Side-chain replacements in a nanobody against a Spirochaetales HAD-IA family hydrolase

We started from a nanobody modelled against a HAD-IA family hydrolase from Spirochaetales, with its three CDR loops and part of its framework resting on the enzyme. Every structure and every verdict on binding here came from computation, not experiment.

Target: MKKPISLLALDYGGVVVGFIQDEDLEAMSRLAGLDYPTFTERYWKHRSDFDRDRYTLDEYWQLVTGEKNPPVDALASLDLAGWSRVDRKIIRWAEGLKERGLKLALLSNMATPTYEALQKDEHWPTFFDYYIISGVLKVNKPDGAIYEHLIAVSDTKPSEILFIDDLMRNVQTAQAAGMHAIRYRGMDVLKCILKDEYPSLV

Starting nanobody: QVQLQESGGGLVQAGGSLRLSCAASGSSLKIDFMGWYRQAPGKEREFVAAIIEEDKKIYADSVKGRFTISRDNAKNTVYLQMNSLKPEDTAVYYCAVDVDDEDDREYWGQGTQVTVSS

This is the structural model for those sequences.
Amino acid sequence: MKKPISLLALDYGGVVVGFIQDEDLEAMSRLAGLDYPTFTERYWKHRSDFDRDRYTLDEYWQLVTGEKNPPVDALASLDLAGWSRVDRKIIRWAEGLKERGLKLALLSNMATPTYEALQKDEHWPTFFDYYIISGVLKVNKPDGAIYEHLIAVSDTKPSEILFIDDLMRNVQTAQAAGMHAIRYRGMDVLKCILKDEYPSLV
Amino acid sequence: QVQLQESGGGLVQAGGSLRLSCAASGSSLKIDFMGWYRQAPGKEREFVAAIIEEDKKIYADSVKGRFTISRDNAKNTVYLQMNSLKPEDTAVYYCAVDVDDEDDREYWGQGTQVTVSS
């Protein structure tokens, strides 16, 4: 027996916007004065803790660069730009579902200073009913607690939630919480899956 | 690390058939996605067909009914049977494999040329 989906939850990076590319990381490494492998390793090493607000913006860039006074504003601007390539196809699909009565949630690993900066951007998607932000909650995907928070604030049964994320661990944990979840591989692949498994959402 | 080897491309007349294969080799593999994309000159790469999870087959609308995807799990090999080929199917075909590992790695083959003459 299939239960209707009443809420669509989307990841931000890698879904609503494209994943940061090597060229973006290369530009940041040059600004930081670090070789690309060292910069990239540190960028990701500290990212999870930054995304759950364990560090201030300044502290994160100090850890990445190894400098006491790194060019925080310039590095942060390049970082935001690296996560700025909007996927208009998935946005149009999500907006269409909202017009048909589905609730929409954004479920993103994102530090609070990043979230605040993005909210000032004219391109920030304002059509979500719920914004579940790891920095605000101080807990990341794939920790089960962030999924339980989404279920609670949306007052939606897990079995009525479809979650879309580009990282398999995040998808698997959503499934373990009782949600439907699909690993995002672009809109063309998603449409093929929807036609077969969730035809009402096409 | 996973390595992919495609084979089976070539030149065929319209209405003909070809069978592509892609063998995945490497360390312990839990494969979430095995499939095919294609790229014609001057066009973006597009999805063709895939097997997701163990046995779910998905197809792009442009090939549904003409192409059949299958897999030999013992060999970690995916096959694309392409029937009723059209000149618009001319492209380089790429095998793509996603594994369930710590890095969520996506692996691509080198591509195999398919040319359909009218």
């Amino acid at each position: 027996m299939k239960k209707p989906i009443s809420l669509l939850a989307l990841d931000y990076g890698g879904v609503v916007v494209g994943f940061i590319q090597d060229e973006d990381l290369e530009a940041m490494s040059r600004l930081a004065g670090l070789d690309y492998p060292t910069f990239t390793e540190r960028y990701w090493k500290h990212r999870s803790d930054f995304d759950r607000d364990r560090y201030t913006l300044d502290e994160y860039w100090q850890l990445v660069t190894g400098e006491k006074n790194p060019p925080v504003d310039a590095l942060a601007s390049l970082d935001l730009a690296g996560w700025s390539r909007v996927d208009r196809k998935i946005i149009r699909w999500a907006e269409g579902l909202k017009e048909r009565g589905l609730k929409l949630a954004l479920l993103s690993n994102m530090a609070t200073p990043t979230y605040e900066a993005l909210q000032k951007d004219e391109h920030w998607p304002t059509f979500f009913d719920y914004y579940i932000i790891s920095g605000v909650l101080k807990v990341n995907k794939p920790d089960g607690a962030i999924y339980e928070h989404l279920i609670a604030v949306s007052d939606t049964k897990p079995s009525e939630i479809l979650f879309i994320d580009d990282l398999m661990r995040n998808v698997q944990t959503a499934q373990a919480a009782g949600m439907h979840a699909i690993r995002y591989r672009g809109m063309d692949v998603l449409k093929c899956i929807l036609k077969d498994e969730y035809p009402s959402l096409v | 690390q996973v390595q992919l080897q495609e084979s089976g491309g070539g030149l065929v007349q319209a209405g003909g058939s070809l069978r592509l294969s892609c063998a995945a080799s490497g360390s312990s593999l839990k494969i979430d996605f095995m499939g095919w994309y294609r790229q014609a000159p001057g066009k973006e790469r597009e999805f063709v067909a895939a097997i997701i999870e163990e046995d779910k087959k998905i197809y792009a609308d442009s090939v549904k009914g003409r192409f059949t995807i299958s897999r030999d799990n013992a060999k970690n090999t995916v096959y694309l049977q392409m029937n009723s080929l059209k000149p618009e199917d001319t492209a380089v075909y790429y095998c793509a494999v996603d594994v369930d590992d710590e890095d969520d790695r996506e692996y691509w083959g080198q591509g195999t040329q398919v040319t359909v003459s009218s």

Numbering ran sequentially along each chain, without an antibody scheme. The nanobody's CDR1 and CDR3 met target M168, R169, Q172, R183 and R185. CDR2 and the framework covered a helical patch at target V189, C192 and I193, with salt bridges to nearby K195 and E197. Each mutant was compared with the parent sequence, meaning the best design so far.

1. F33L+D98T changed two nanobody residues facing target R185: F33 in CDR1 lay against it, and D98 in CDR3 formed a salt bridge with it while touching R183. Predicted affinity decreased. L33 reached target R185 and V189, T98 only grazed R183, and neighbouring contacts rearranged. Losing the ring, the charge or both may have been responsible.

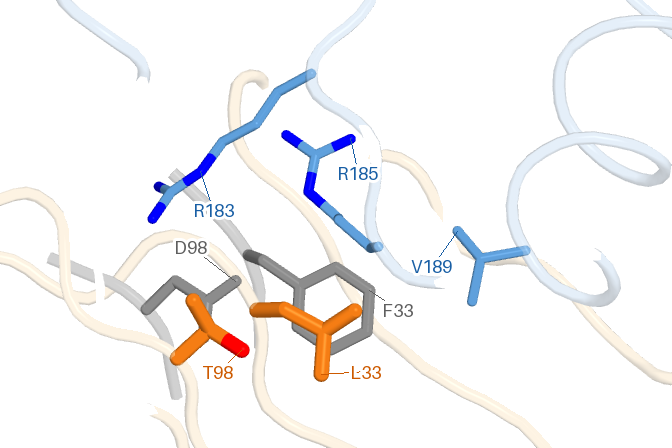
F33L+D98T near target R183, R185 and V189, with old side chains gray, new ones orange and target residues blue. Here and below, any dashes link polar atoms that lie close in one sampled model; the text counts only contacts that most of the models share.

2. F33L alone exchanged the ring on target R185 for a branched aliphatic group. The modelled interaction got much weaker. Leucine still touched R185, so contact alone was apparently insufficient. An aromatic face can stack against arginine's flat, charged tip in a way leucine cannot.

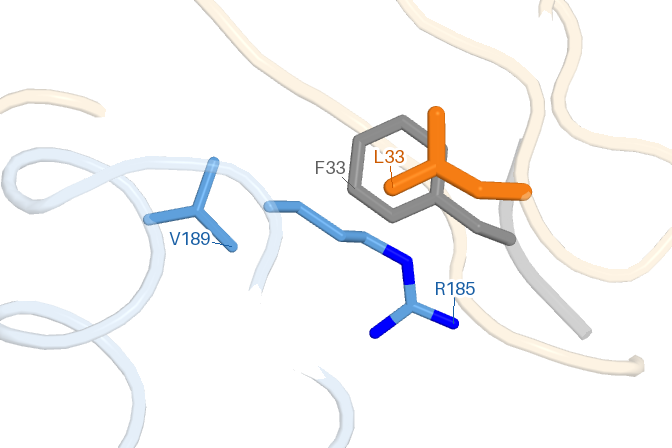
F33L beside target R185 and V189.

3. Y59G removed a CDR2 side chain at a position that only brushed target C192. The prediction was essentially unchanged, and the parent sequence stayed. Glycine kept the same faint contact, suggesting that the tyrosine contributed little.

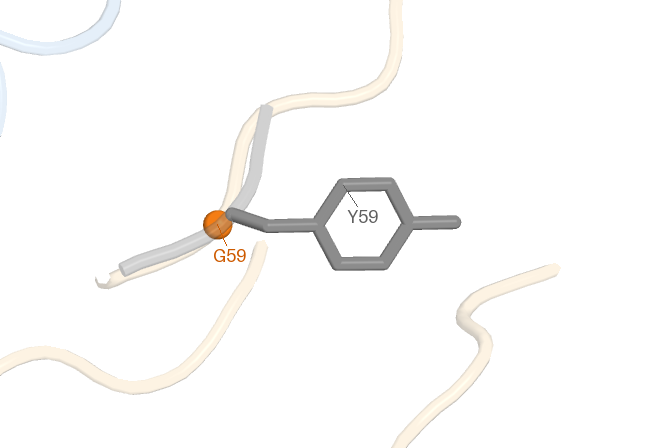
Y59G, with no target residue close enough to draw.

4. D32A+D98E altered CDR1's contact with target M168 and CDR3's contact with R183 and R185. This mutant came out level in the prediction and was set aside. The longer E98 bridged both arginines, but A32 left M168 and two CDR3 hydrogen bonds disappeared. Gains and losses may have cancelled.

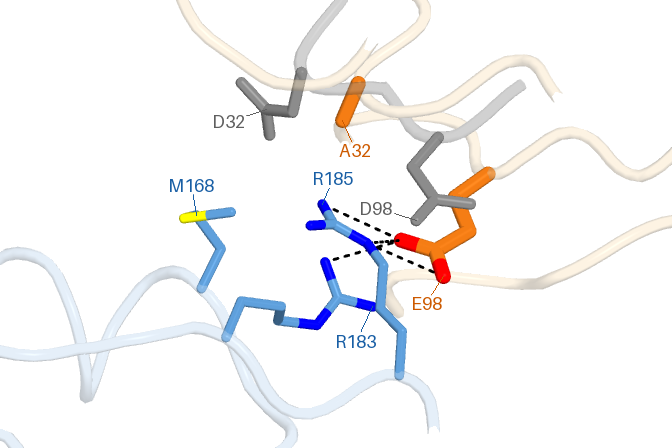
D32A+D98E near target M168, R183 and R185.

5. D32R reversed the charge of the residue resting on target M168. Predicted affinity held steady, so the replacement was not kept. Arginine also lay against M168, while nanobody D100 lost its hydrogen bond to target Q172. The sign of the charge seemed to matter little here.

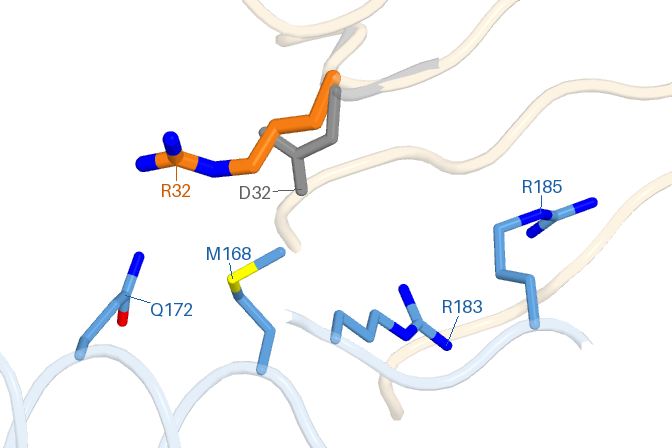
D32R among target M168, Q172, R183 and R185.

6. F33Q put a polar amide in place of the ring against target R185. It was expected to reduce affinity sharply. The model could not place this nanobody reliably, so no new contacts could be read, but the result fitted a need for the ring.

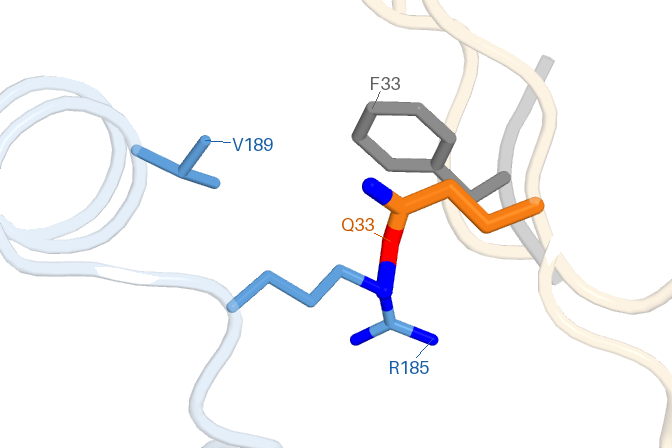
F33Q with target R185 and V189.

7. D98E+D104F changed the acid paired with target R185 and a CDR3 aspartate that touched M168 and hydrogen-bonded to its backbone. The mutant came out behind in the prediction. E98 again bridged both arginines, and F104 kept a main-chain bond to target R183 but lost the bond to M168. Since D98E had appeared in a neutral mutant, suspicion fell on D104F, though it was never tested alone.

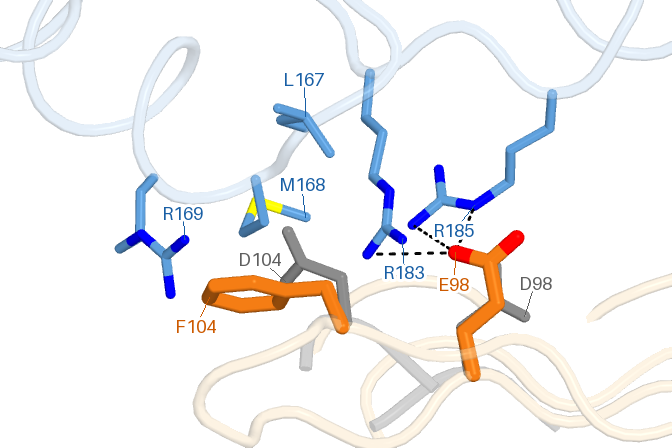
D98E+D104F near target L167, M168, R169, R183 and R185.

8. D103Q neutralized a CDR3 residue that just grazed target R169. The modelled interaction stayed about the same, and the parent sequence was retained. Glutamine found no lasting partner, so one marginal polar residue had probably just replaced another.

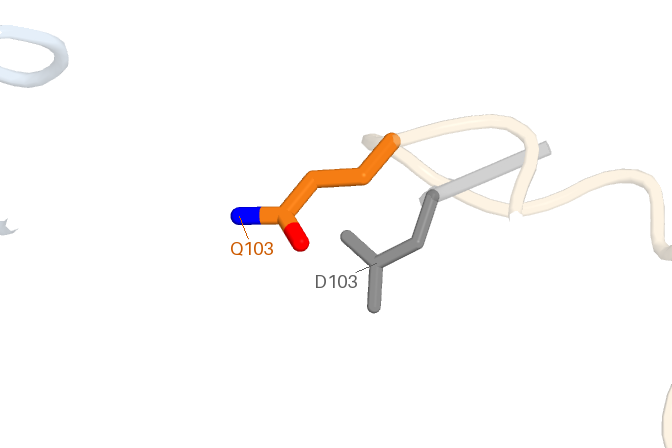
D103Q, with no target residue near enough to show.

9. Y59F removed the hydroxyl from the tyrosine at the fringe of target C192. Predicted affinity did not shift appreciably, and tyrosine stayed. Phenylalanine made equally little contact, again suggesting a peripheral position.

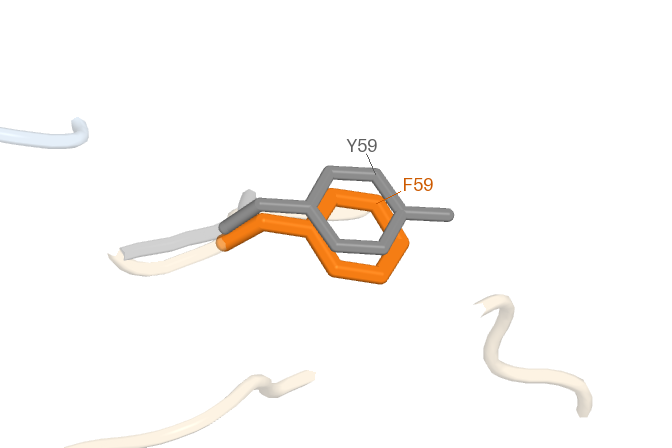
Y59F, with no target residue within drawing range.

10. E102Y replaced a CDR3 glutamate whose backbone hydrogen-bonded to target R169. The modelled interaction got weaker. That bond survived, so the contacts did not explain the loss. One possibility was that a negative charge near the arginine had helped at longer range.

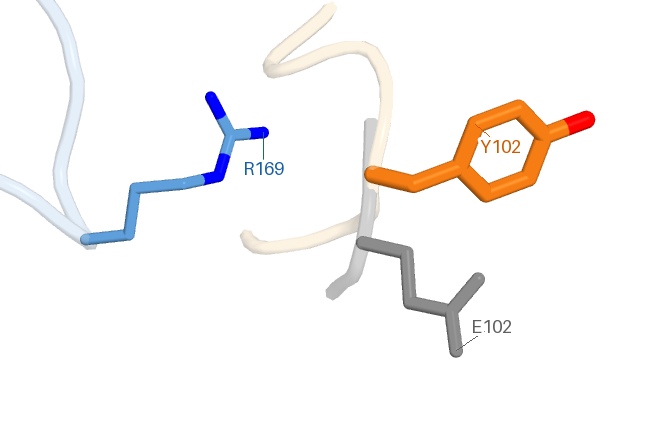
E102Y beside target R169.

11. I58L+Y59M changed adjacent CDR2 residues, the first resting on target C192 and the second only skimming it. Predicted affinity increased, and this mutant became the parent sequence. L58 touched both C192 and I193, while M59 remained peripheral. Leucine's different branching may have suited this hydrophobic helix surface, although the two replacements were not separated.

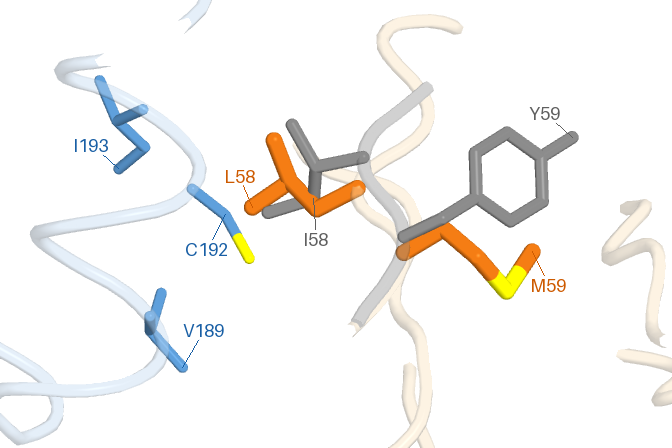
I58L+Y59M near target V189, C192 and I193.

12. D32L replaced an aspartate that, in the new parent sequence, touched target M168 and formed salt bridges with R183 and R185. It came out ahead in the prediction and was carried forward. L32 nestled against M168 and R183, and framework Y37 gained a hydrogen bond to target R185. A sizeable nonpolar group probably suited methionine and arginine's hydrocarbon stem well enough to outweigh the lost bridges, which fitted the earlier lack of gain with alanine or arginine.

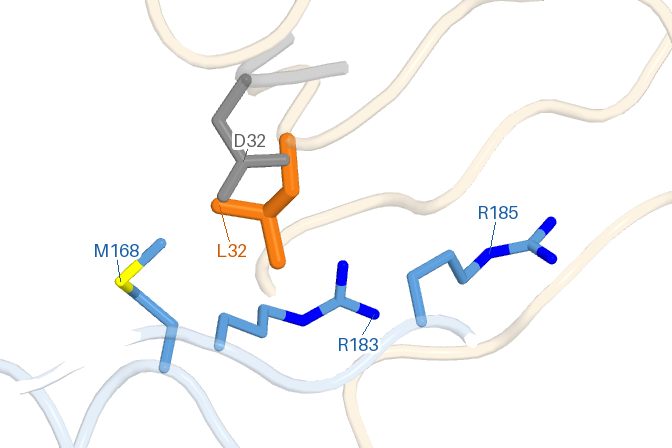
D32L against target M168, R183 and R185.

13. K56R swapped the CDR2 base that paired with target D196 and E197. Affinity was expected to remain similar, so lysine stayed. Arginine preserved both salt bridges and also touched target I193. Either positive side chain apparently satisfied this acidic pair.

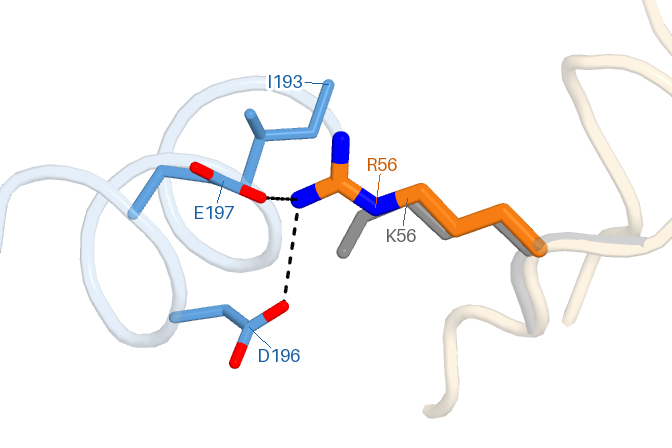
K56R beside target I193, D196 and E197.

14. D103F placed a ring where aspartate had made only glancing contact with target L167 and R169. The modelled interaction got stronger, and the replacement joined the parent sequence. F103 reached target F19 and W44, and nanobody D104 regained a backbone bond to target R183 that had disappeared with D32L. The ring likely exploited an aromatic patch that neither aspartate nor glutamine had engaged.

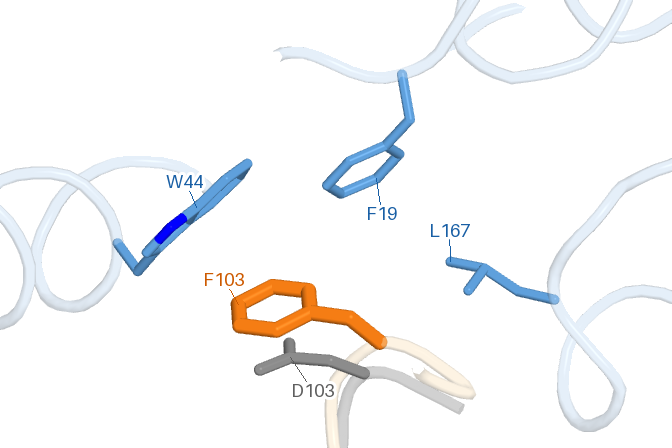
D103F with target F19, W44 and L167.

15. L32H+D104N changed the leucine on target M168 and R183 and the aspartate that touched L167, hydrogen-bonded to M168 and R183, and formed a salt bridge with R183. Predicted affinity decreased. H32 kept both neighbours, but N104 retained only L167, and nanobody F103 lost contact with target F19. Disruption of the aspartate's polar network was a plausible cause, though histidine could have contributed.

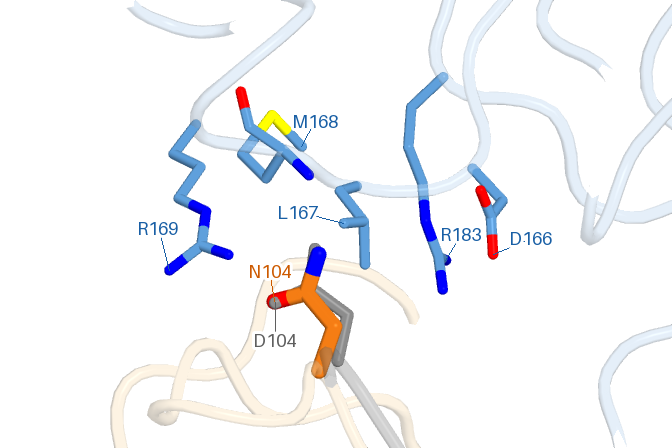
D104N near target D166, L167, M168, R169 and R183.

16. F33I replaced the ring that now lay against both target R185 and V189. This mutant came out far behind in the prediction. Isoleucine kept only R185, and nanobody Y37 lost its hydrogen bond to that arginine. As with leucine and glutamine, the missing aromatic face was the likeliest explanation.

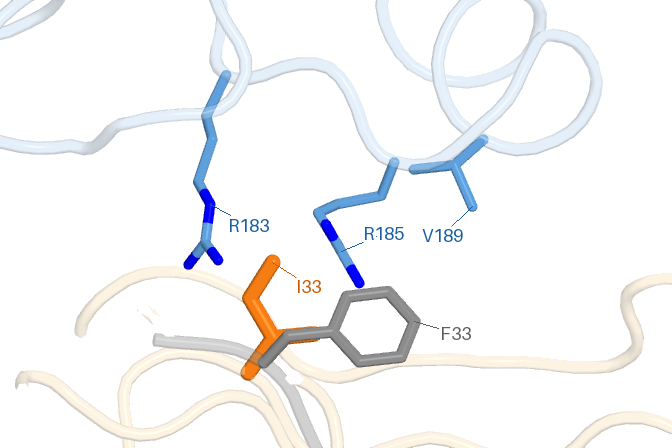
F33I near target R183, R185 and V189.

The best design overall was mutant 14, carrying D32L+I58L+Y59M+D103F. Its interface was modelled with confidence, and its predicted affinity was far above that of the starting nanobody.

Final nanobody: QVQLQESGGGLVQAGGSLRLSCAASGSSLKILFMGWYRQAPGKEREFVAAIIEEDKKLMADSVKGRFTISRDNAKNTVYLQMNSLKPEDTAVYYCAVDVDDEFDREYWGQGTQVTVSS

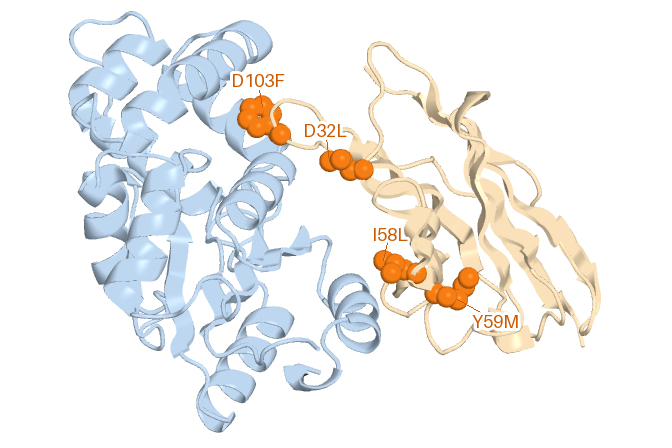
The final complex, with the target pale blue, the nanobody pale orange and side chains that differ from the start as orange spheres.

For this target, the predictions favored a binder built around target R183 and R185, with nanobody F33 against R185, Y37 hydrogen-bonded to it, and acids at 98, 104 and 106 pairing with the arginines. Around that centre they favored hydrophobic side chains: L32 on target M168 and R183, F103 on target F19 and W44, and F47, I52 and L58 over target V189, C192 and I193. At the rim, nanobody 56 accepted lysine or arginine opposite target D196 and E197, D61 paired with target K195, and position 59 appeared tolerant. Above all, the predictions argued against giving up the binder's ring at 33. They also discouraged tyrosine at 102 and, less certainly because those mutants were paired replacements, removing the acid at 98 or 104.